# Nanobody mutations at the surface of LptC

## The starting design

The target is LptC, the periplasmic protein of the lipopolysaccharide export ABC transporter, from a Myxococcales bacterium. The binder is a 119-residue nanobody. All structures and binding outcomes here come from computational prediction, and none is an experimental measurement.

Target sequence: MRRLLRPLPLLAFVLASGCIFQNVGSEEKLRDAVMGYNDETRWNRMDLAQQRVVPTRRGEFRLRHHRWGREFQIADMDILDVQVSGEDQENAISIVQIRWYDQRTMLIADTIVAQEWERVTGGYILVDEQVRDGNPTLLEIPENLRPGPDAEDEAEGESAADTEIEADA

Starting nanobody: EVQLLESGGGLVQPGGSLRLSCAASGRTSSIVFMAWFRQAPGKERELVSEILGSSVIIYADSVKGRFTISRDNSKNTLYLQMNSLKPEDTAVYYCNATTVRGGGLTDYWGQGTLVTVSS

Modelled complex:
């Protein structure tokens, strides 16, 4: 299936690969990943959402989202921008505005997050998510859930994290 | 790597205007955020304005309505138009660019340009 990477005459290869790989697959896959992740977190489908997260960050993901759907209620999510970067579209950033409230206080808050994506076989995987503006409490790790001194060995998430999304090229 | 070179600072009277420029060079295709920060004497460095991605703009409350950030992608240059300047705007202004690299964000800083607002 590597129709674009055949050791063809340079001219023919350049023409074929340039036209075919320009946009269609990578942009669509990135949009699907960004939309899927944000829909899944918005509706508290965290088991699905974490499968889009790189395995080494799944523990942090769970701690940062522990209060979603409980103390924190998501009122709205807007994907404000999606940008690919790097020469081979290896990386991407999504900018998302989240309107939410703490149901204990009923105080409405806004948070803008940047989501960092990396290309893998079959799509994009989330490698980091950081608050860039607004109320940072949305993604803070609660003090009572912070890892203890001996928790380093337990960073690995469960099952699905270890395999499917991290395909080889 | 990314190199940033600021210009446009100087002495100006209250109510005046200045336009800062920041020319980016090097691996600029990896830049995903660009920003202006400032640091007044004895204070911590603070965000003035930021462009996230291509179109999301953030301003500090203290400068909203007076400052305008913009970016010319063809020149890899970030601008800050500063109007209605106040003595409180006196600071060294720093250009910041953030690049994405394999699982992480990396910040690059310019050397800064001094803005003094004084009678």
């Amino acid at each position: 299936m590597r129709r674009l990477l055949r050791p063809l005459p340079l001219l023919a290869f350049v023409l074929a690969s340039g036209c075919i790989f320009q946009n269609v697959g990578s942009e669509e896959k990135l949009r699907d990943a960004v939309m899927g992740y944000n829909d899944e977190t918005r509706w508290n489908r965290m088991d699905l959402a974490q499968q889009r997260v790189v395995p080494t960050r799944r523990g942090e993901f769970r701690l940062r989202h522990h209060r979603w759907g409980r103390e924190f209620q998501i009122a709205d999510m807007d994907i404000l921008d999606v940008q690919v970067s790097g020469e081979d579209q290896e990386n991407a950033i999504s900018i998302v505005q989240i309107r939410w409230y703490d149901q204990r206080t009923m105080l409405i808050a806004d948070t803008i997050v940047a989501q960092e994506w990396e290309r893998v076989t079959g799509g994009y995987i989330l490698v980091d998510e950081q608050v860039r503006d607004g109320n940072p409490t949305l993604l803070e790790i609660p003090e009572n859930l912070r890892p203890g001194p001996d928790a380093e060995d337990e960073a690995e998430g469960e099952s699905a994290a270890d395999t499917e999304i991290e395909a080889d090229a | 790597e990314v190199q940033l070179l600021e210009s446009g600072g100087g002495l100006v009277q209250p109510g005046g205007s200045l336009r800062l420029s920041c020319a980016a060079s090097g691996r600029t295709s990896s830049i995903v955020f660009m920003a202006w920060f400032r640091q007044a004497p004895g204070k911590e460095r603070e965000l003035v304005s930021e462009i996230l991605g291509s179109s999301v703009i953030i301003y500090a409350d203290s400068v909203k309505g007076r400052f305008t950030i913009s970016r010319d992608n063809s020149k890899n240059t970030l601008y800050l138009q500063m109007n209605s300047l106040k003595p409180e705007d006196t600071a060294v202004y720093y250009c910041n660019a953030t690049t994405v690299r394999g699982g992480g964000l990396t910040d690059y800083w310019g050397q800064g340009t001094l803005v003094t607002v004084s009678s």

Numbering is sequential along each chain, with no antibody scheme applied. The nanobody lies against a set of target strands. In CDR1, V32 packs against target I93, F33 covers target I93, I95, A114 and R132, and the I31 backbone hydrogen-bonds to target Q83.

In CDR2, E50 forms a salt bridge with target R132, and S54 hydrogen-bonds to target D81. Around them, L52 rests on target I95 and R132, V56 on target L80 and I95, and I58 on target D133. In CDR3, V100 meets target N91 and E116, while the backbones of G103 and G104 hydrogen-bond to that glutamate.

Each round mutates the nanobody and compares the result with the reference, the best design so far.

## Round 1: V32N and L105I

V32N in CDR1 and L105I in CDR3 are together expected to reduce affinity greatly. N32 still lies against target I93, but sets a polar amide on a hydrocarbon surface, which probably costs hydration without a compensating hydrogen bond. Position 105 trades faint contact with target I93 and E116 for packing on target Q130, and binder G104 loses its bond to target E116. The starting design remains the reference.

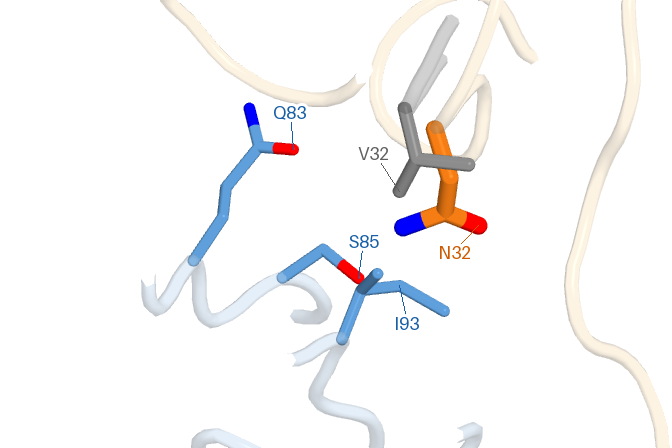
V32N beside target Q83, S85 and I93, with the old side chain gray, the new one orange and target residues blue. Each close-up shows one of several predicted models, with close polar atoms joined by dashes; the text follows the consensus of the predictions, so the two can differ.

## Round 2: R101G

With R101G in CDR3, the predicted effect is positive. The arginine has no consistent partner, and the glycine only grazes target N91 and E116, so contacts do not explain the gain. Shedding an unpaired charge or freeing the loop may help. This variant becomes the reference.

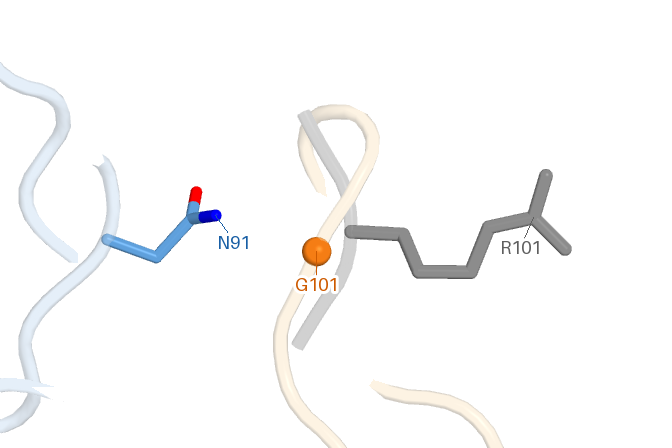
R101G and target N91.

## Round 3: S29L and I31K

The CDR1 pair S29L and I31K ranks far worse. In the reference, S29 brushes target S85 and G86, and I31 brushes target Q83. The variant cannot be placed confidently on the target, so it is unclear whether the added bulk or the new charge is responsible. Both mutations are dropped.

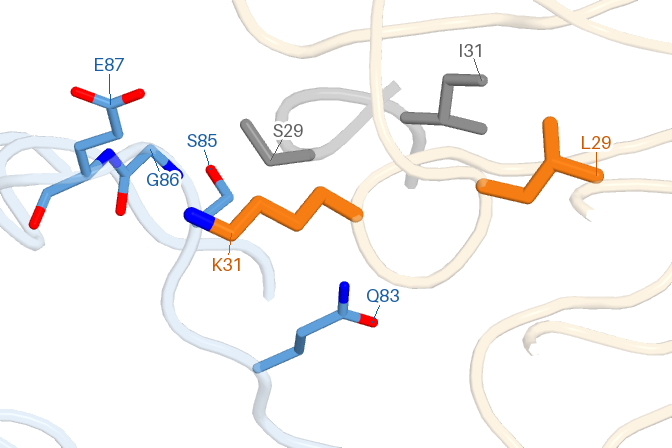
I31K and S29L, overlaid on the earlier design's pose, near target Q83, S85, G86 and E87.

## Round 4: S29D and F33Y

Combining S29D and F33Y in CDR1 is expected to reduce affinity. Position 29 stays marginal, just reaching target S85. Y33 keeps the phenylalanine's packing on target I93 and R132 but loses target I95 and A114, and binder G104 loses its bond to target E116. The hydroxyl may suit this largely nonpolar patch poorly, although the aspartate could also contribute. Neither is kept.

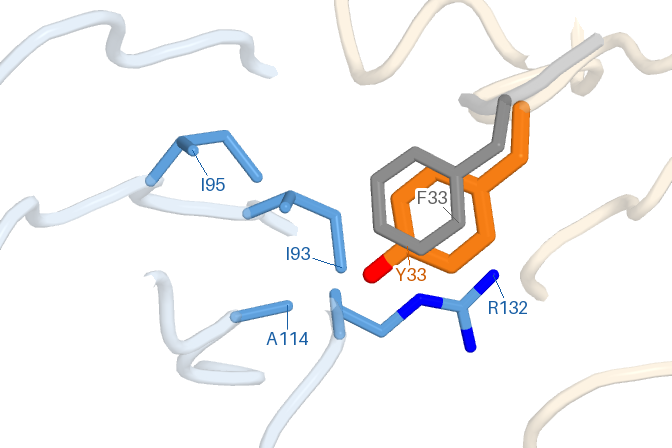
F33Y among target I93, I95, A114 and R132.

## Round 5: G53L and L105K

G53L in CDR2 with L105K in CDR3 ranks better. Where G53 only skims target D81 and Q83, leucine packs across target D81, V82, Q83, I93 and I95, apparently filling unused space. Position 105 goes from slight contact to salt bridges with target E116 and D128.

Binder S54 also gains a hydrogen bond to target Q83, and the V100 backbone gains one to target S85, while G104 loses its bond to target E116. Added burial and complementary charge are both plausible causes, and both mutations enter the reference.

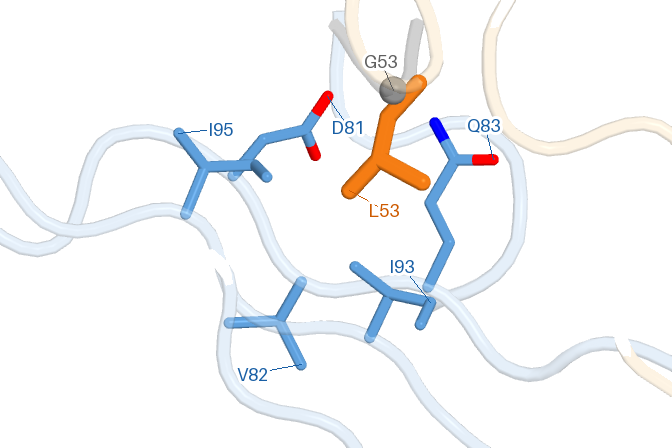
G53L with target D81, V82, Q83, I93 and I95.

## Round 6: V32Y and G101Y

For V32Y in CDR1 and G101Y in CDR3, the predicted effect is strongly negative. No reliable pose emerges. V32 sits directly on target I93, whereas G101 only approaches target G86 and N91, so crowding at position 32 is a reasonable but unproven explanation. The reference is unchanged.

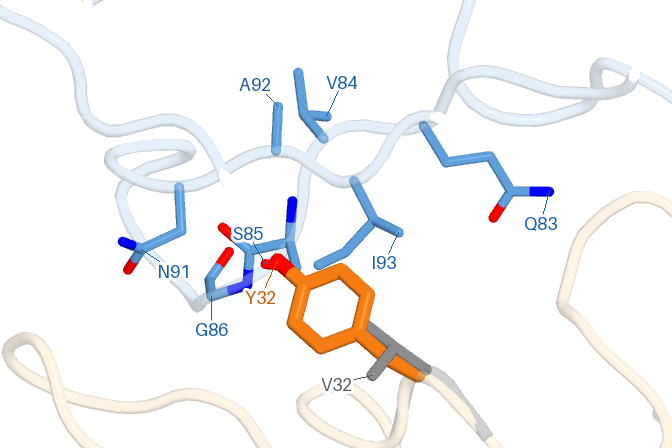
V32Y, overlaid on the earlier design's pose, with target Q83 to G86 and N91 to I93.

## Round 7: S30N and G102R

S30N in CDR1 and G102R in CDR3 are jointly expected to enhance affinity. N30 turns a glancing contact with target G86 into a hydrogen bond to its backbone. Position 102, previously just within reach of target N91, now forms a backbone hydrogen bond with target E90. Arginine may suit this acidic loop, though it makes no salt bridge. Binder S54 loses its bond to target Q83. The pair is carried forward.

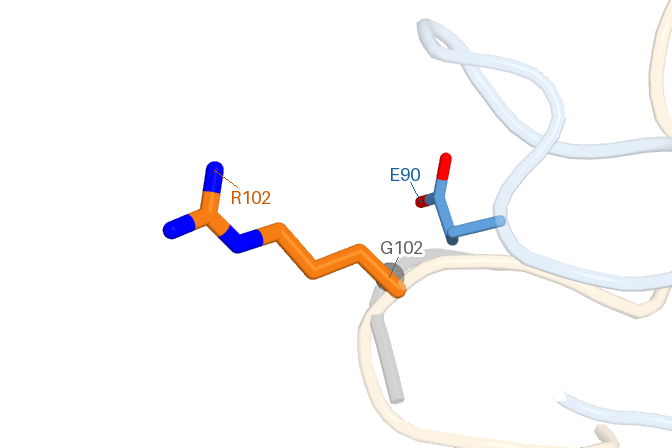
G102R next to target E90.

## Round 8: V56R

On its own, V56R in CDR2 ranks far worse and yields no dependable pose. The valine packs against target L80 and I95, a hydrophobic surface likely to accommodate a long, charged side chain poorly. V56 stays.

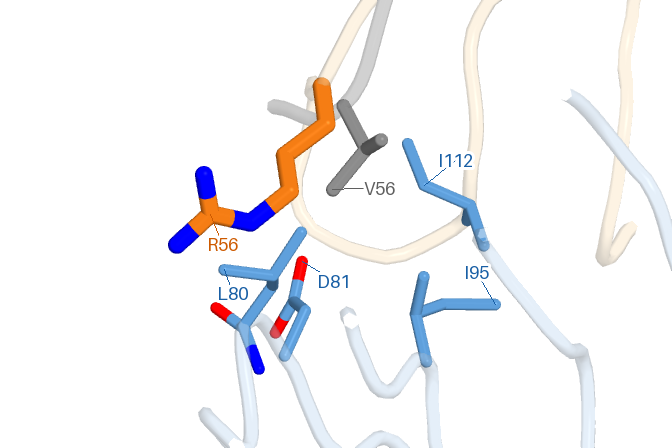
V56R, overlaid on the earlier design's pose, near target L80, D81, I95 and I112.

## Round 9: N30S and G101Y

N30S in CDR1 with G101Y in CDR3 leaves predicted affinity about the same. S30 gives up the bond to target G86 and only brushes target S85, while Y101 gains a backbone hydrogen bond to target N91. Binder R102 exchanges its bond to target E90 for bonds to target N91 and R119. Binder S54 regains target Q83, and V100 loses its bond to target S85.

These gains and losses may cancel, and the reference stands. Tolerance of Y101 here points toward V32Y as the problem in round 6, although the backgrounds differ.

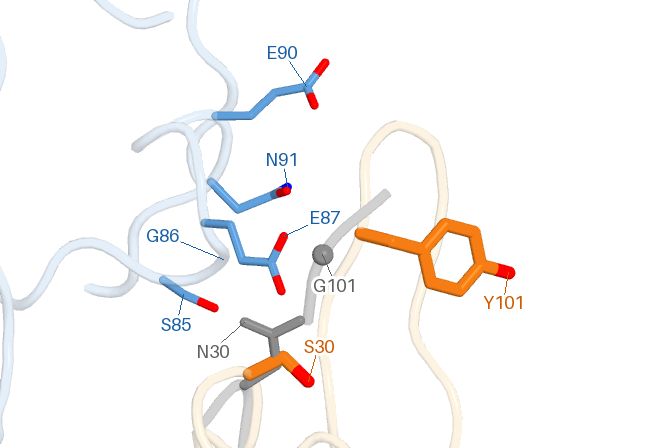
G101Y and N30S with target S85, G86, E87, E90 and N91.

## Round 10: V32Q

The single CDR1 mutation V32Q is expected to reduce affinity sharply. Glutamine still contacts target I93, but a salt bridge that the reference makes between binder R27 and target E87 disappears. A longer, polar side chain probably fits less well and disturbs the loop. Valine is retained.

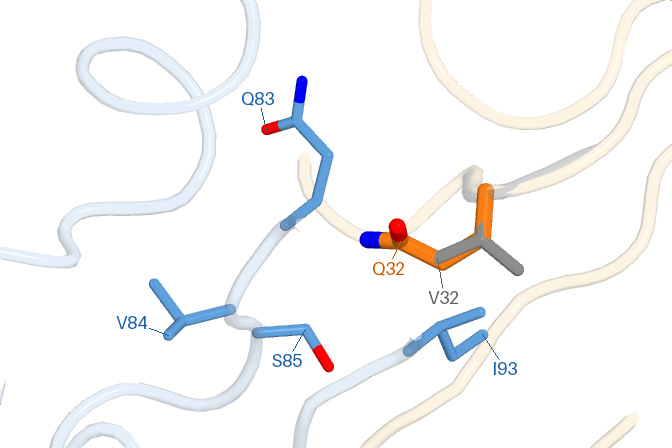
V32Q near target Q83, V84, S85 and I93, with the old binder overlaid on the new pose.

## Round 11: R27L and V100S

R27L in CDR1 plus V100S in CDR3 has a large negative predicted effect. Leucine cannot replace the salt bridge to target E87 and finds no stable partner. S100 keeps the backbone bond to target S85 and adds a side-chain bond, but loses the valine's packing on target N91. Binder G101 gains a backbone bond to target N91, while K105 comes close to the like charge of target R132. The new hydrogen bonds apparently cannot offset the rest, and both mutations are discarded.

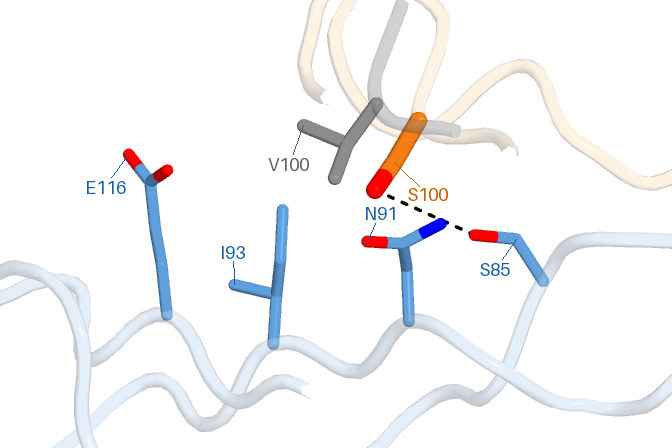
V100S with target S85, N91, I93 and E116.

## Round 12: V32A and G101L

The variant carrying V32A in CDR1 and G101L in CDR3 ranks worse. Alanine scarcely reaches target I93, and L101, like the glycine, makes only slight contact with target N91. Binder R102 now packs on target E90 and shifts its backbone bond from there to target N91. Lost packing at position 32 is a likely cause, though it is not isolated. The reference holds.

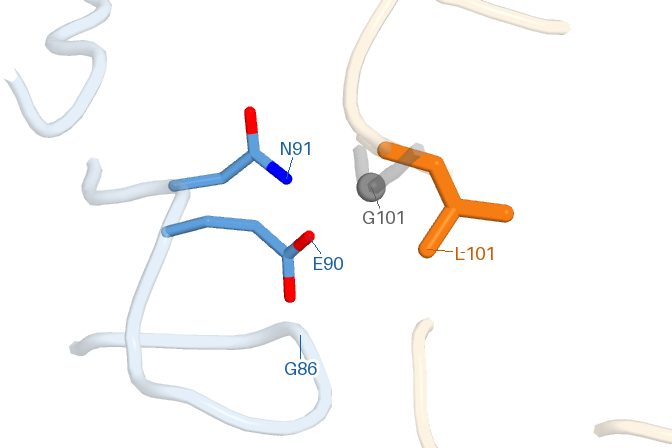
G101L near target G86, E90 and N91.

## Round 13: L52W and G101D

Affinity is expected to fall steeply with L52W in CDR2 and G101D in CDR3. The variant has no trustworthy pose. Tryptophan may be too large for the leucine's place against target I95 and R132, and aspartate may be repelled by nearby target E90. Neither is adopted.

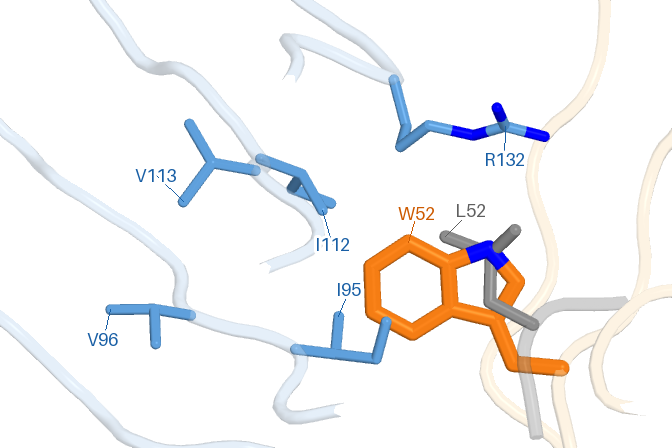
L52W, overlaid on the earlier design's pose, with target I95, V96, I112, V113 and R132.

## Round 14: L53G and K105I

The predicted effect of L53G in CDR2 and K105I in CDR3 is heavily negative. Glycine abandons the broad packing of L53, keeping only faint contact with target D81 and Q83. I105 rests on target E116 but cannot form the lysine's salt bridge.

Binder F33 picks up target I95 and A114, but R27 loses target E87, I58 loses target R132, and R102 loses its bond to target E90. This agrees with round 5, again without separating the two positions. L53 and K105 stay.

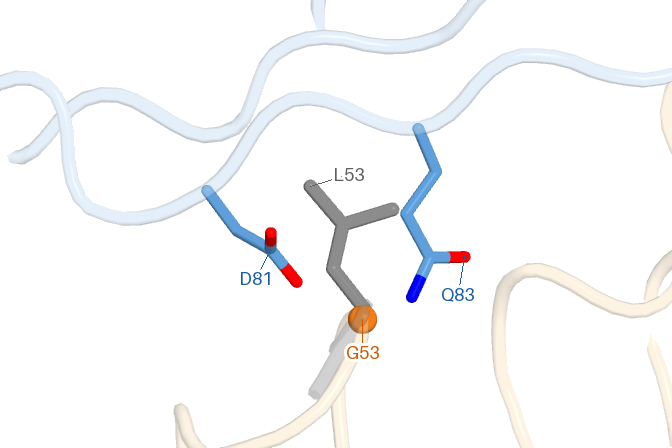
L53G beside target D81 and Q83, with the old binder overlaid on the new pose.

## Round 15: L53I and R102K

L53I in CDR2 with R102K in CDR3 ranks much worse. Both are conservative, yet the complex is no longer confidently modelled. Isoleucine branches closer to the backbone and may not reproduce leucine's fit across target D81 to Q83, I93 and I95. Lysine keeps the charge but could alter the loop's backbone bond to target E90. The cause is unresolved, and both are dropped.

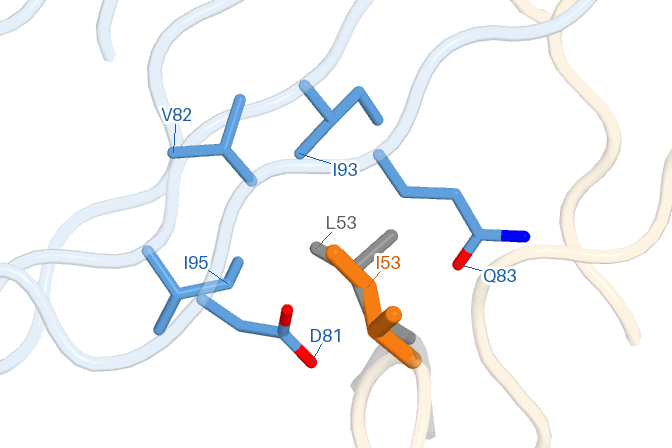
L53I with target D81, V82, Q83, I93 and I95.

## The final design

The best design is that of round 7, carrying S30N, G53L, R101G, G102R and L105K. It ranks far better than the start, and its interface is predicted with confidence.

Final nanobody: EVQLLESGGGLVQPGGSLRLSCAASGRTSNIVFMAWFRQAPGKERELVSEILLSSVIIYADSVKGRFTISRDNSKNTLYLQMNSLKPEDTAVYYCNATTVGRGGKTDYWGQGTLVTVSS

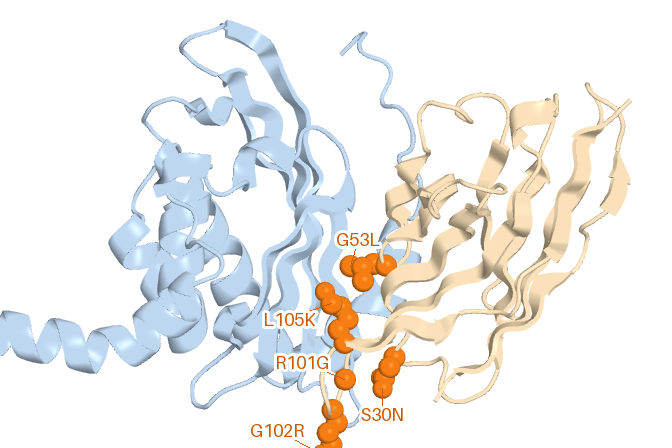
The final complex, with the target pale blue, the binder pale orange and side chains that differ from the start as orange spheres.

## What LptC asks of a binder

The predictions favor close nonpolar packing on target L80, I93 and I95, supplied by binder V32, F33, L52, L53 and V56. Shape appears to matter: valine is preferred at 32 and 56, and the leading designs have leucine at 53.

Around this core, they favor matched charges, with binder R27 facing target E87, E50 facing target R132 and K105 facing target E116. Hydrogen bonds from binder N30, S54, V100 and R102 reach target G86, D81, S85 and E90, respectively. Positions 30 and 101 seem more permissive, although glycine ranks better than arginine at 101.

The clearest things to avoid are glutamine at 32 and arginine at 56, each tested alone. Paired mutations also caution against resizing the core side chains, adding a hydroxyl at 33, or removing the positive charges at 27 and 105.